# Minibinder variants against a Streptomyces acetyltransferase

The target is a GCN5-related N-acetyltransferase from Streptomyces.

Target sequence: MIGGMANSPISAPTPRAASVATERLLLRPVRQADVPAITRLWTDPQVRHHLGGPVAEQVVRIRQRRVVGAPGVHAVVRAADGVLLGIVTVEPEAREGETEVSYQFLPEHWGHGYAREAVAAVVEATLAGTPSVVALTQEANHRSRRLLEAVGMTHVSSFVEYDAHQVLYRRSR

Starting binder sequence: SKLLTRKQRFNRELKFLKEYFKKQEEEAEEEFIEAGVSPEEREKLMEEVREEHEKVIKELADLYKKPRT

Folding the sequences together gives this model.
Amino acid sequence: MIGGMANSPISAPTPRAASVATERLLLRPVRQADVPAITRLWTDPQVRHHLGGPVAEQVVRIRQRRVVGAPGVHAVVRAADGVLLGIVTVEPEAREGETEVSYQFLPEHWGHGYAREAVAAVVEATLAGTPSVVALTQEANHRSRRLLEAVGMTHVSSFVEYDAHQVLYRRSR
Amino acid sequence: SKLLTRKQRFNRELKFLKEYFKKQEEEAEEEFIEAGVSPEEREKLMEEVREEHEKVIKELADLYKKPRT
């Protein structure tokens, strides 16, 4: 038993892991094998519809080299078969000093509650270490807004930026 | 593990992008010289390359301000 820290008294010794498991999902660091599927999140028009369109090719190239093991970037994997579904990203000091959560999921995996399950787990874990978490989405992105509300986040402000109405959501401890 | 702040993540990607573009600009200029492009025409072509690279740098900055979800 490791003492002197606020550790669980029954936890087994493990490396400092970034993995989180849910009912159906494993959230883990990005691996090299994930890169083709993750690249689709930056280039697929359906994914990018409310995100300003496809990412510039040169930025995609830089990201492909750097996303493996990137801090705060969680690959969301279906535990049953190992398929990559999307990513959830946690970013401290993103907007006015608050921690921001964001997510992107591949279109063929929408409609099964995977994003809600993954984001809920990340929000819970984040709030264990910080007093609040925020997320930003377009007003017109109704799928995203419903998800954020379902994980207990509340619409707290609106503004216009990049020719679109933006809505900020927050959940506090 | 330590998480990167928004500013740190942006600065890190920006650094890599600028290093990539510096190398691309050097290679482009070498190719123009090897192809026999006159110094005057080469200066114009290199200005166009740099302008395209500056546009992408602006797009990167915009990505860090736009919603990701």
């Amino acid at each position: 038993m490791i003492g002197g820290m606020a550790n669980s008294p029954i936890s087994a010794p493990t490396p400092r892991a970034a993995s989180v498991a849910t009912e159906r999902l494993l959230l883990r660091p990005v691996r090299q094998a994930d890169v083709p599927a993750i690249t689709r999140l930056w280039t697929d028009p359906q994914v990018r519809h409310h995100l300003g369109g496809p990412v510039a090719e040169q930025v995609v190239r830089i990201r492909q080299r750097r996303v493996v093991g990137a801090p705060g970037v969680h690959a969301v994997v279906r535990a049953a078969d190992g398929v990559l579904l999307g990513i959830v990203t946690v970013e401290p000091e993103a907007r006015e000093g608050e921690t921001e959560v964001s997510y992107q999921f591949l279109p063929e995996h929408w409609g099964h509650g995977y994003a809600r399950e993954a984001v809920a787990a990340v929000v819970e874990a984040t709030l264990a270490g910080t007093p609040s978490v925020v997320a930003l989405t377009q007003e017109a992105n109704h799928r995203s807004r419903r998800l954020l509300e379902a994980v207990g986040m509340t619409h707290v402000s609106s503004f216009v930026e990049y020719d679109a109405h933006q809505v900020l959501y927050r959940r506090s401890r | 593990s330590k998480l990167l702040t928004r500013k740190q993540r942006f600065n890190r990607e920006l650094k890599f992008l600028k290093e990539y573009f510096k190398k691309q600009e050097e290679e482009a200029e070498e190719e123009f010289i090897e192809a026999g492009v006159s110094p005057e025409e080469r200066e114009k072509l290199m200005e166009e390359v740099r302008e395209e690279h500056e546009k992408v740098i602006k797009e990167l900055a915009d990505l860090y301000k736009k919603p990701r979800t």

All structures and effects on binding described here are computed estimates, and none has been tested by experiment.

## Helix 1 and the C-terminal tail

The first variant carries R6I in binder helix 1. R6 forms salt bridges with target E91 and E100, rests against A94, and shares a backbone hydrogen bond with P92. Predicted summary for R6I: a large setback. The model finds no reliable bound position for this variant. Isoleucine cannot pair with the two glutamates, so the edit probably removes a charged anchor. The starting design remains the parent sequence, the best so far and the base for the next edit.

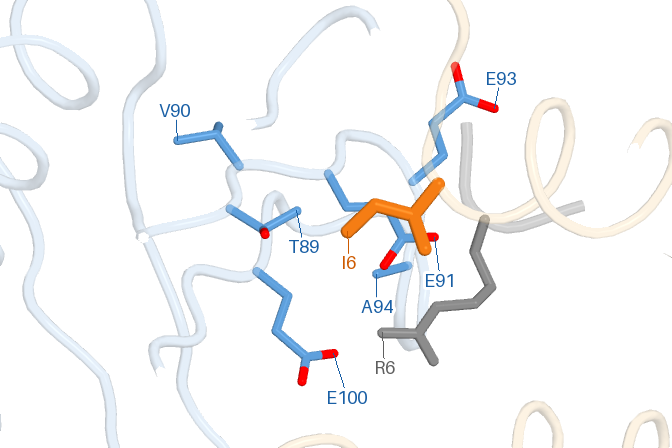
R6I is laid onto the earlier pose near target E91, A94 and E100, with the old side chain gray, the new one orange and target residues blue. Here and below, any dashes link polar atoms that lie close in one sampled model; the text counts only contacts that most of the models share.

P67T changes the binder's tail, where proline lies against target L136, T137 and Q166. Carrying P67T, the binder is predicted to bind far worse than the parent sequence. No dependable complex emerges. The proline ring may both fill this spot and restrain the tail's backbone in a way threonine cannot, and P67 stays.

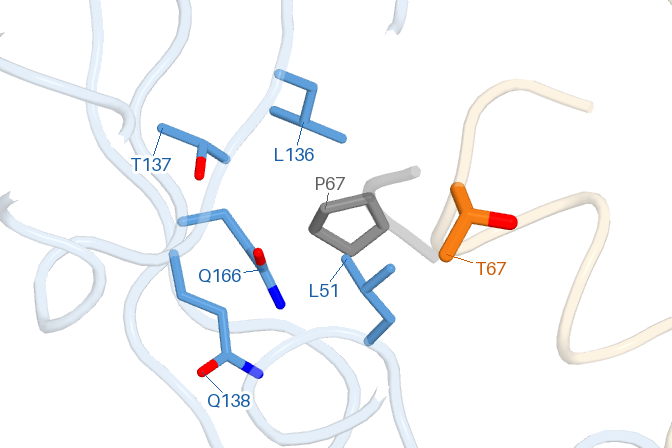
P67T is overlaid on the earlier pose beside target L136, T137 and Q166.

One position earlier, K66R replaces a binder lysine that touches target Y162. Computed affinity after K66R stands far above that of the parent sequence. Arginine keeps Y162 and also reaches target G52. The charge is unchanged, so the gain plausibly comes from the broad, flat guanidinium group spanning two target loops. Elsewhere, binder L17 gains target V59 and I62, while binder L3 trades target V90 for P71. K66R is carried forward.

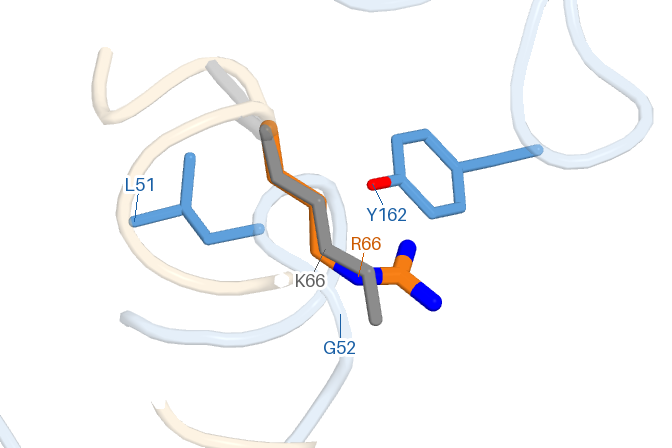
K66R appears with target L51, G52 and Y162.

## Helix 1 along the target helix

F16L shrinks a binder side chain that leans on target I62 and R66. Against the target, the F16L variant is predicted to perform on par with the parent sequence. Leucine meets the same two residues, although binder L17 loses target V59. An aromatic ring seems unnecessary for this packing. The parent sequence keeps F16.

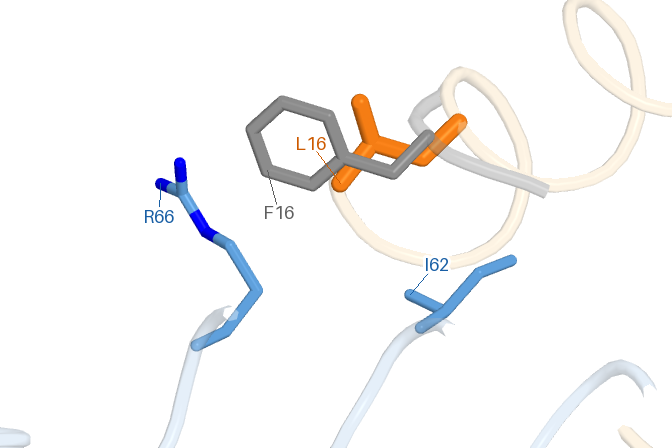
F16L is shown beside target I62 and R66.

Farther along helix 1, F21I replaces a ring that sits against target Q58. This binder, carrying F21I, outperforms the parent sequence in modeled binding. Isoleucine still touches Q58, while binder E13 gains target I62 and binder Y20 packs against target R61. The smaller side chain may let the helix settle more snugly. F21I joins K66R in the parent sequence.

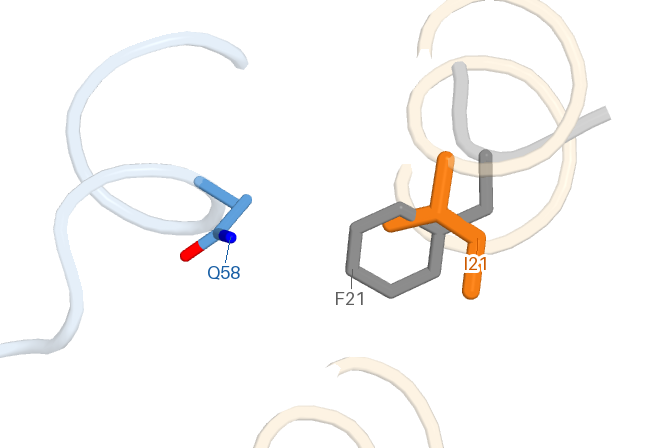
F21I is drawn with target Q58.

E13W alters a binder glutamate that lies against target I62 and R63 and forms a salt bridge with the latter. With E13W, affinity for the target is expected to fall sharply. The variant cannot be placed on the target with confidence. Tryptophan removes the charge pairing and adds considerable bulk, and either could be responsible. E13 is retained.

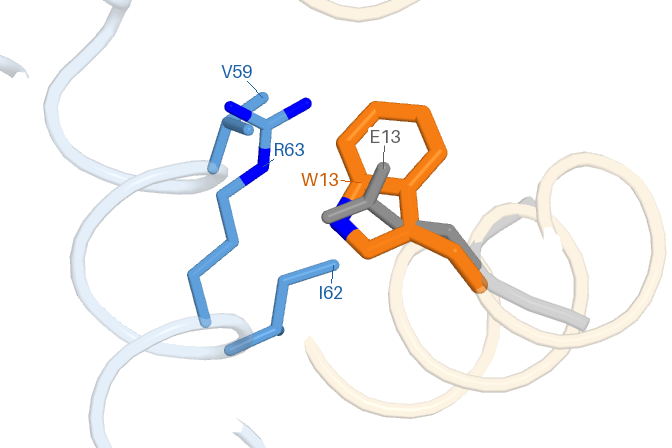
E13W is superimposed on the earlier pose next to target V59, I62 and R63.

## Helix 2 and the N-terminal loop

K65R sits at the end of binder helix 2, where lysine touches target Y162 and hydrogen-bonds through its backbone to target R95. Predicted summary for K65R: a neutral change. Arginine preserves both contacts and adds a salt bridge to target E161, while binder L17 loses target I62. The new pair may barely repay the cost of drawing its charges out of water. The edit is not kept.

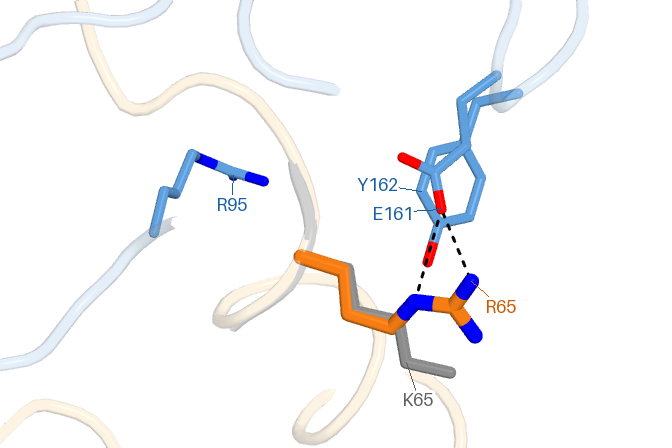
K65R is shown with target R95, E161 and Y162.

L3A trims a leucine in the binder's N-terminal loop that contacts target P71 and P92. Carrying L3A, the binder is expected to bind much like the parent sequence. Alanine retains only P92. The backbone hydrogen bond of binder R6 moves from target P92 to E93, binder R9 gains a bond to the P92 backbone, and binder D62 loses its bond to target Y162. The region appears able to rearrange around a smaller residue. L3 stays.

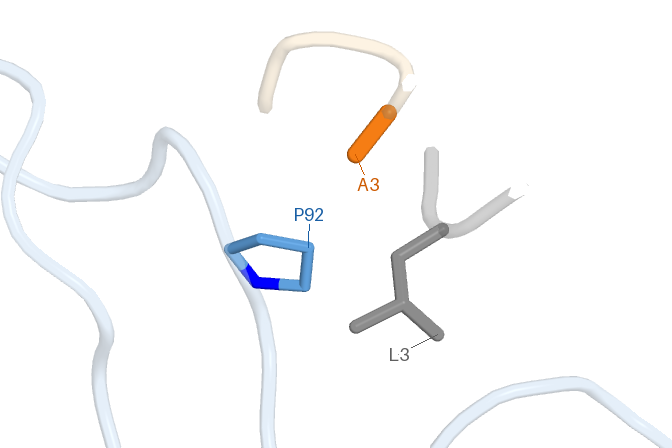
L3A appears beside target P92, with the old binder laid onto the new pose.

In binder helix 2, V56S replaces a valine nestled against target A56 and Q58. Modeled affinity after V56S stands far below that of the parent sequence. Serine hydrogen-bonds to Q58 but gives up the packing. Binder R12 also comes close to the like-charged target R66, and binder D62 loses its bond to target Y162. A hydroxyl that water can readily satisfy is probably a poor exchange for nonpolar contact, and V56 remains.

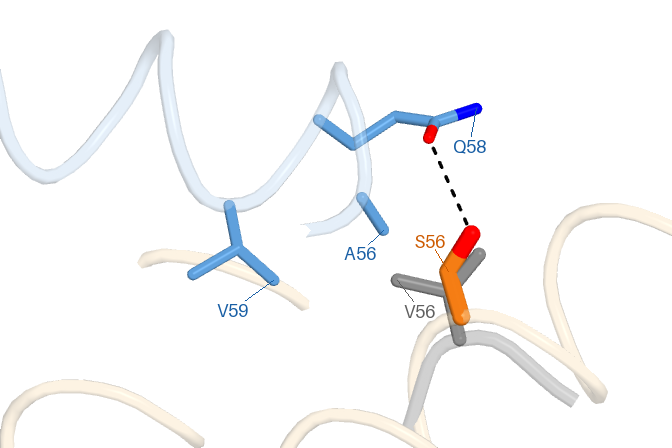
V56S is drawn among target A56, Q58 and V59.

K2R changes a lysine near the binder's N-terminus that only grazes target P71. Against the target, the K2R variant performs about as well as the parent sequence in the prediction. Arginine makes the same faint contact, which suggests that this position is too peripheral for the swap to matter. The edit is set aside.

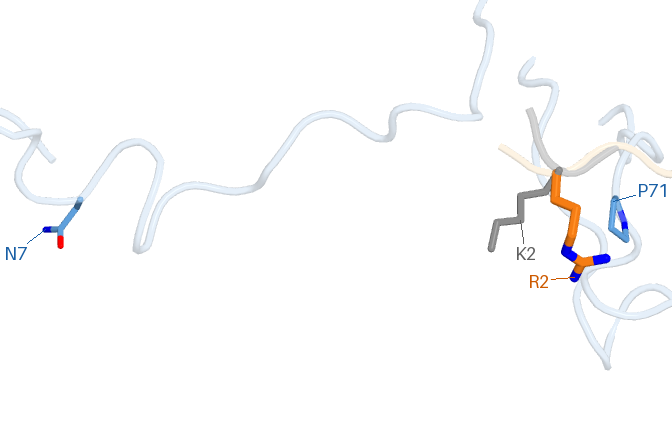
K2R is shown near target N7 and P71.

## Helix 1 and the contacts around target Y162

F16Y adds a hydroxyl to the binder ring that rests on target I62 and R66. This binder, carrying F16Y, matches the parent sequence in predicted binding. Tyrosine keeps both contacts. Since phenylalanine, leucine and tyrosine fare alike, the site seems to accept sizable, mostly nonpolar side chains of different shapes. F16 is left in place.

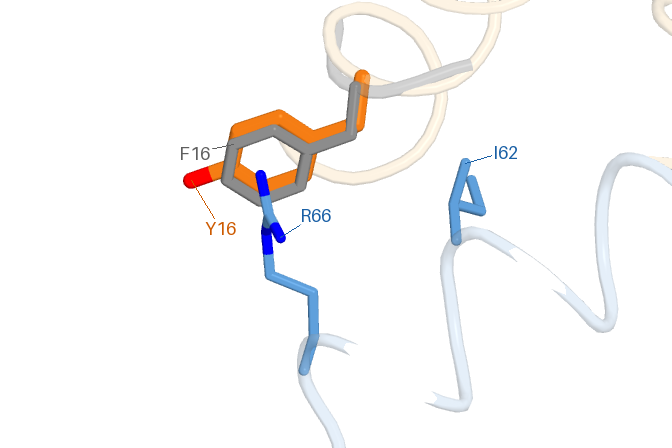
F16Y appears next to target I62 and R66.

R66K returns lysine to the binder's tail, where arginine contacts target G52 and Y162. With R66K, affinity for the target is predicted to decrease. Lysine holds Y162 but loses G52, and the hydrogen bonds from binder R6 to target P92 and from binder D62 to target Y162 disappear. The swap has now been modeled in both directions, and both suggest that arginine's shape supplies something charge alone does not. The binder keeps R66.

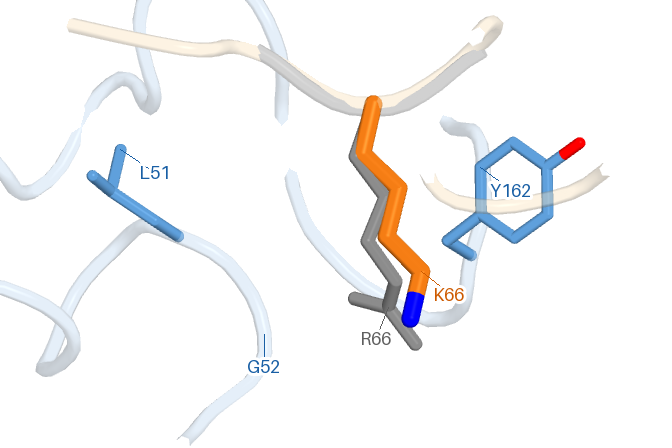
R66K is drawn with target L51, G52 and Y162.

R9N shortens a residue in binder helix 1 that hydrogen-bonds to the backbone of target P71 and lies against E91. Predicted summary for R9N: an improvement. Asparagine gives up P71 and forms a hydrogen bond with E91, while binder L17 loses target I62. Target E91 already pairs with binder R6 and R68, so a compact, neutral donor may suit it better than another positive charge. R9N enters the parent sequence alongside F21I and K66R.

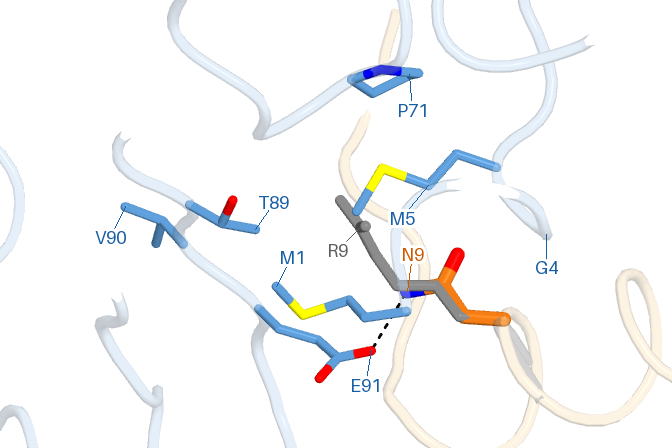
R9N is shown with target residues including P71, V90 and E91.

K65Y puts an aromatic ring at the end of binder helix 2, in place of the lysine that contacts target Y162 and bonds through its backbone to R95. Carrying K65Y, the binder is computed to bind far worse than the parent sequence. Tyrosine still touches Y162, but the R95 bond is gone, as is the bond from binder D62 to Y162. Binder R6 no longer sits near the like-charged target R95, yet this does not compensate. The ring may displace the backbone where it leads into the tail. K65 stays.

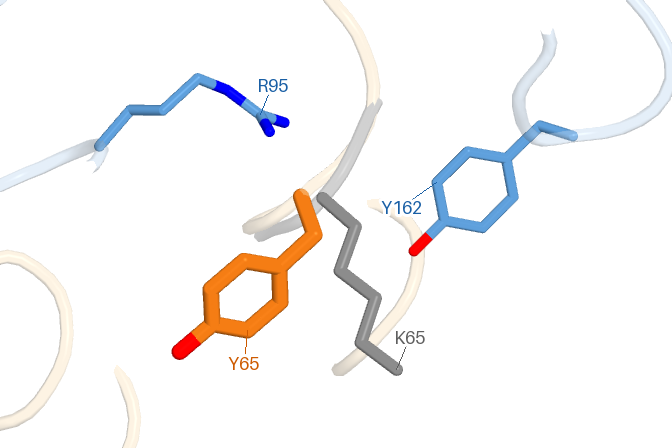
K65Y appears beside target R95 and Y162.

## The end of helix 2 and the N-terminus

Y64Q replaces a tyrosine in binder helix 2 that only brushes target R63 and E91. Predicted affinity after Y64Q stands far below that of the parent sequence. Glutamine has no consistent contact with the target, and binder D62 loses its bond to target Y162. These contacts do not explain so large a drop, since L3A loses the same bond with little effect. The ring might support the binder's own fold, and Y64 is retained.

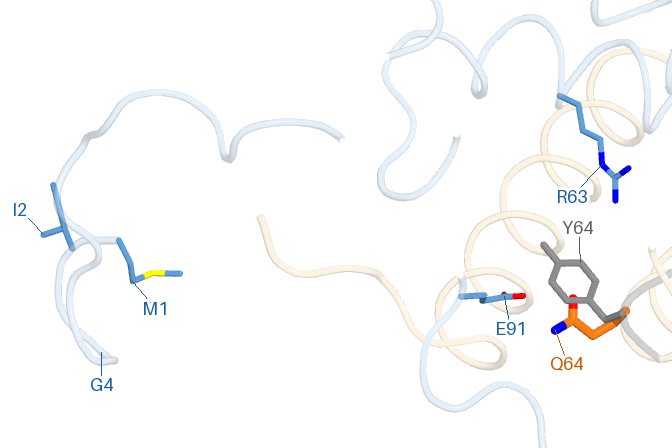
Y64Q is drawn with target M1, I2, G4, R63 and E91.

K65R is now made in the parent sequence containing N9, where binder K65 still contacts target R95 and Y162. Against the target, this variant is expected to perform on par with the parent sequence. Arginine again keeps both contacts and adds the salt bridge to target E161. Lysine and arginine, unlike tyrosine, preserve the backbone bond to R95, which may matter more than an extra charge pair. The edit is not carried forward.

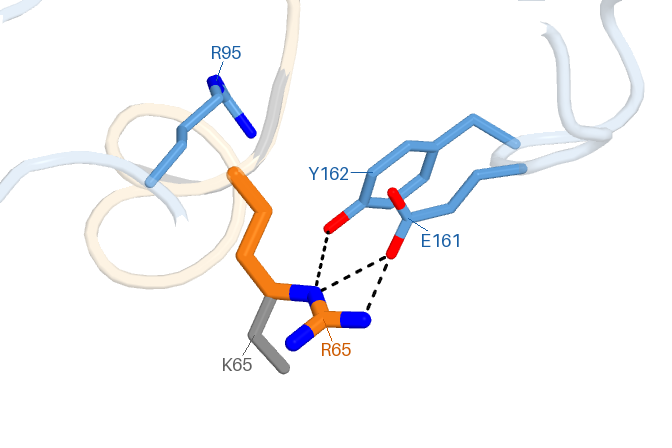
K65R is shown among target R95, E161 and Y162.

S1M changes the binder's first residue, which has only a glancing contact with target P71. This binder, carrying S1M, matches the parent sequence in computed binding. Methionine lightly touches target T14 and R16 instead. The chain end is probably too mobile to bury the larger side chain, and S1 stays.

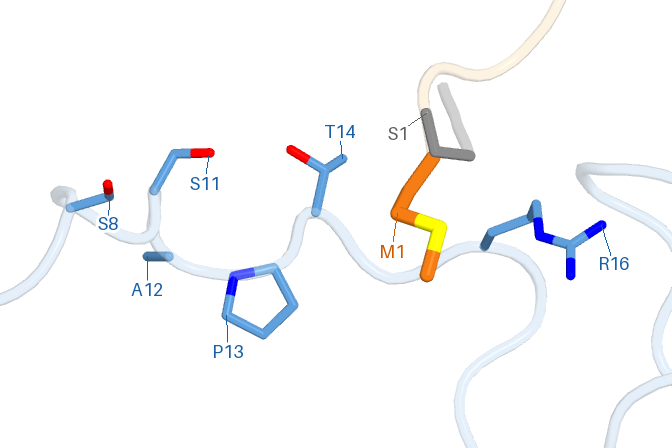
S1M appears near target P13, T14 and R16.

## The whole interface

The best design overall carries R9N, F21I and K66R. It is predicted to bind far better than the starting design, and its interface is modeled with confidence.

Final binder sequence: SKLLTRKQNFNRELKFLKEYIKKQEEEAEEEFIEAGVSPEEREKLMEEVREEHEKVIKELADLYKRPRT

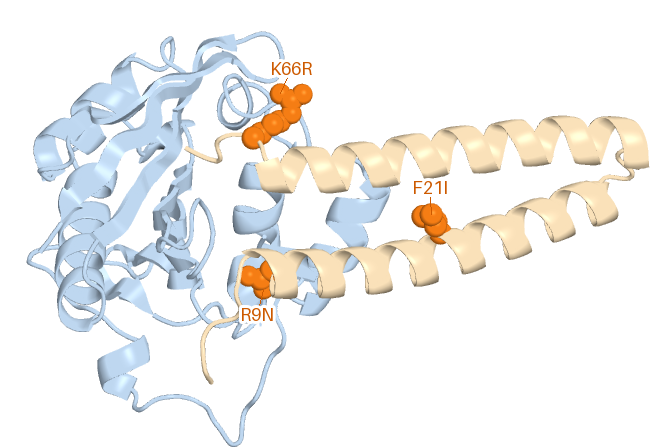
The final complex shows the target in pale blue and the binder in pale orange, with side chains that differ from the start as orange spheres.

At the acidic patch formed by target E91 and E100, the predictions favor arginine at binder position 6 and a short, neutral hydrogen-bonding asparagine at 9. Along the target helix from Q58 to R66, they favor glutamate at binder position 13 to pair with target R63, isoleucine over phenylalanine at 21, and a nonpolar valine at 56. Binder position 16 accepts leucine, phenylalanine or tyrosine, and the edits tried at positions 1 to 3 make little difference.

Toward the binder's C-terminus, the predictions favor tyrosine at 64, lysine or arginine at 65, arginine at 66 to span target G52 and Y162, and proline at 67 against target L136, T137 and Q166. They argue against replacing the charged residues at binder positions 6 and 13 with hydrophobic ones, putting a ring at 65, or exchanging V56, Y64 or P67 for small or flexible polar side chains.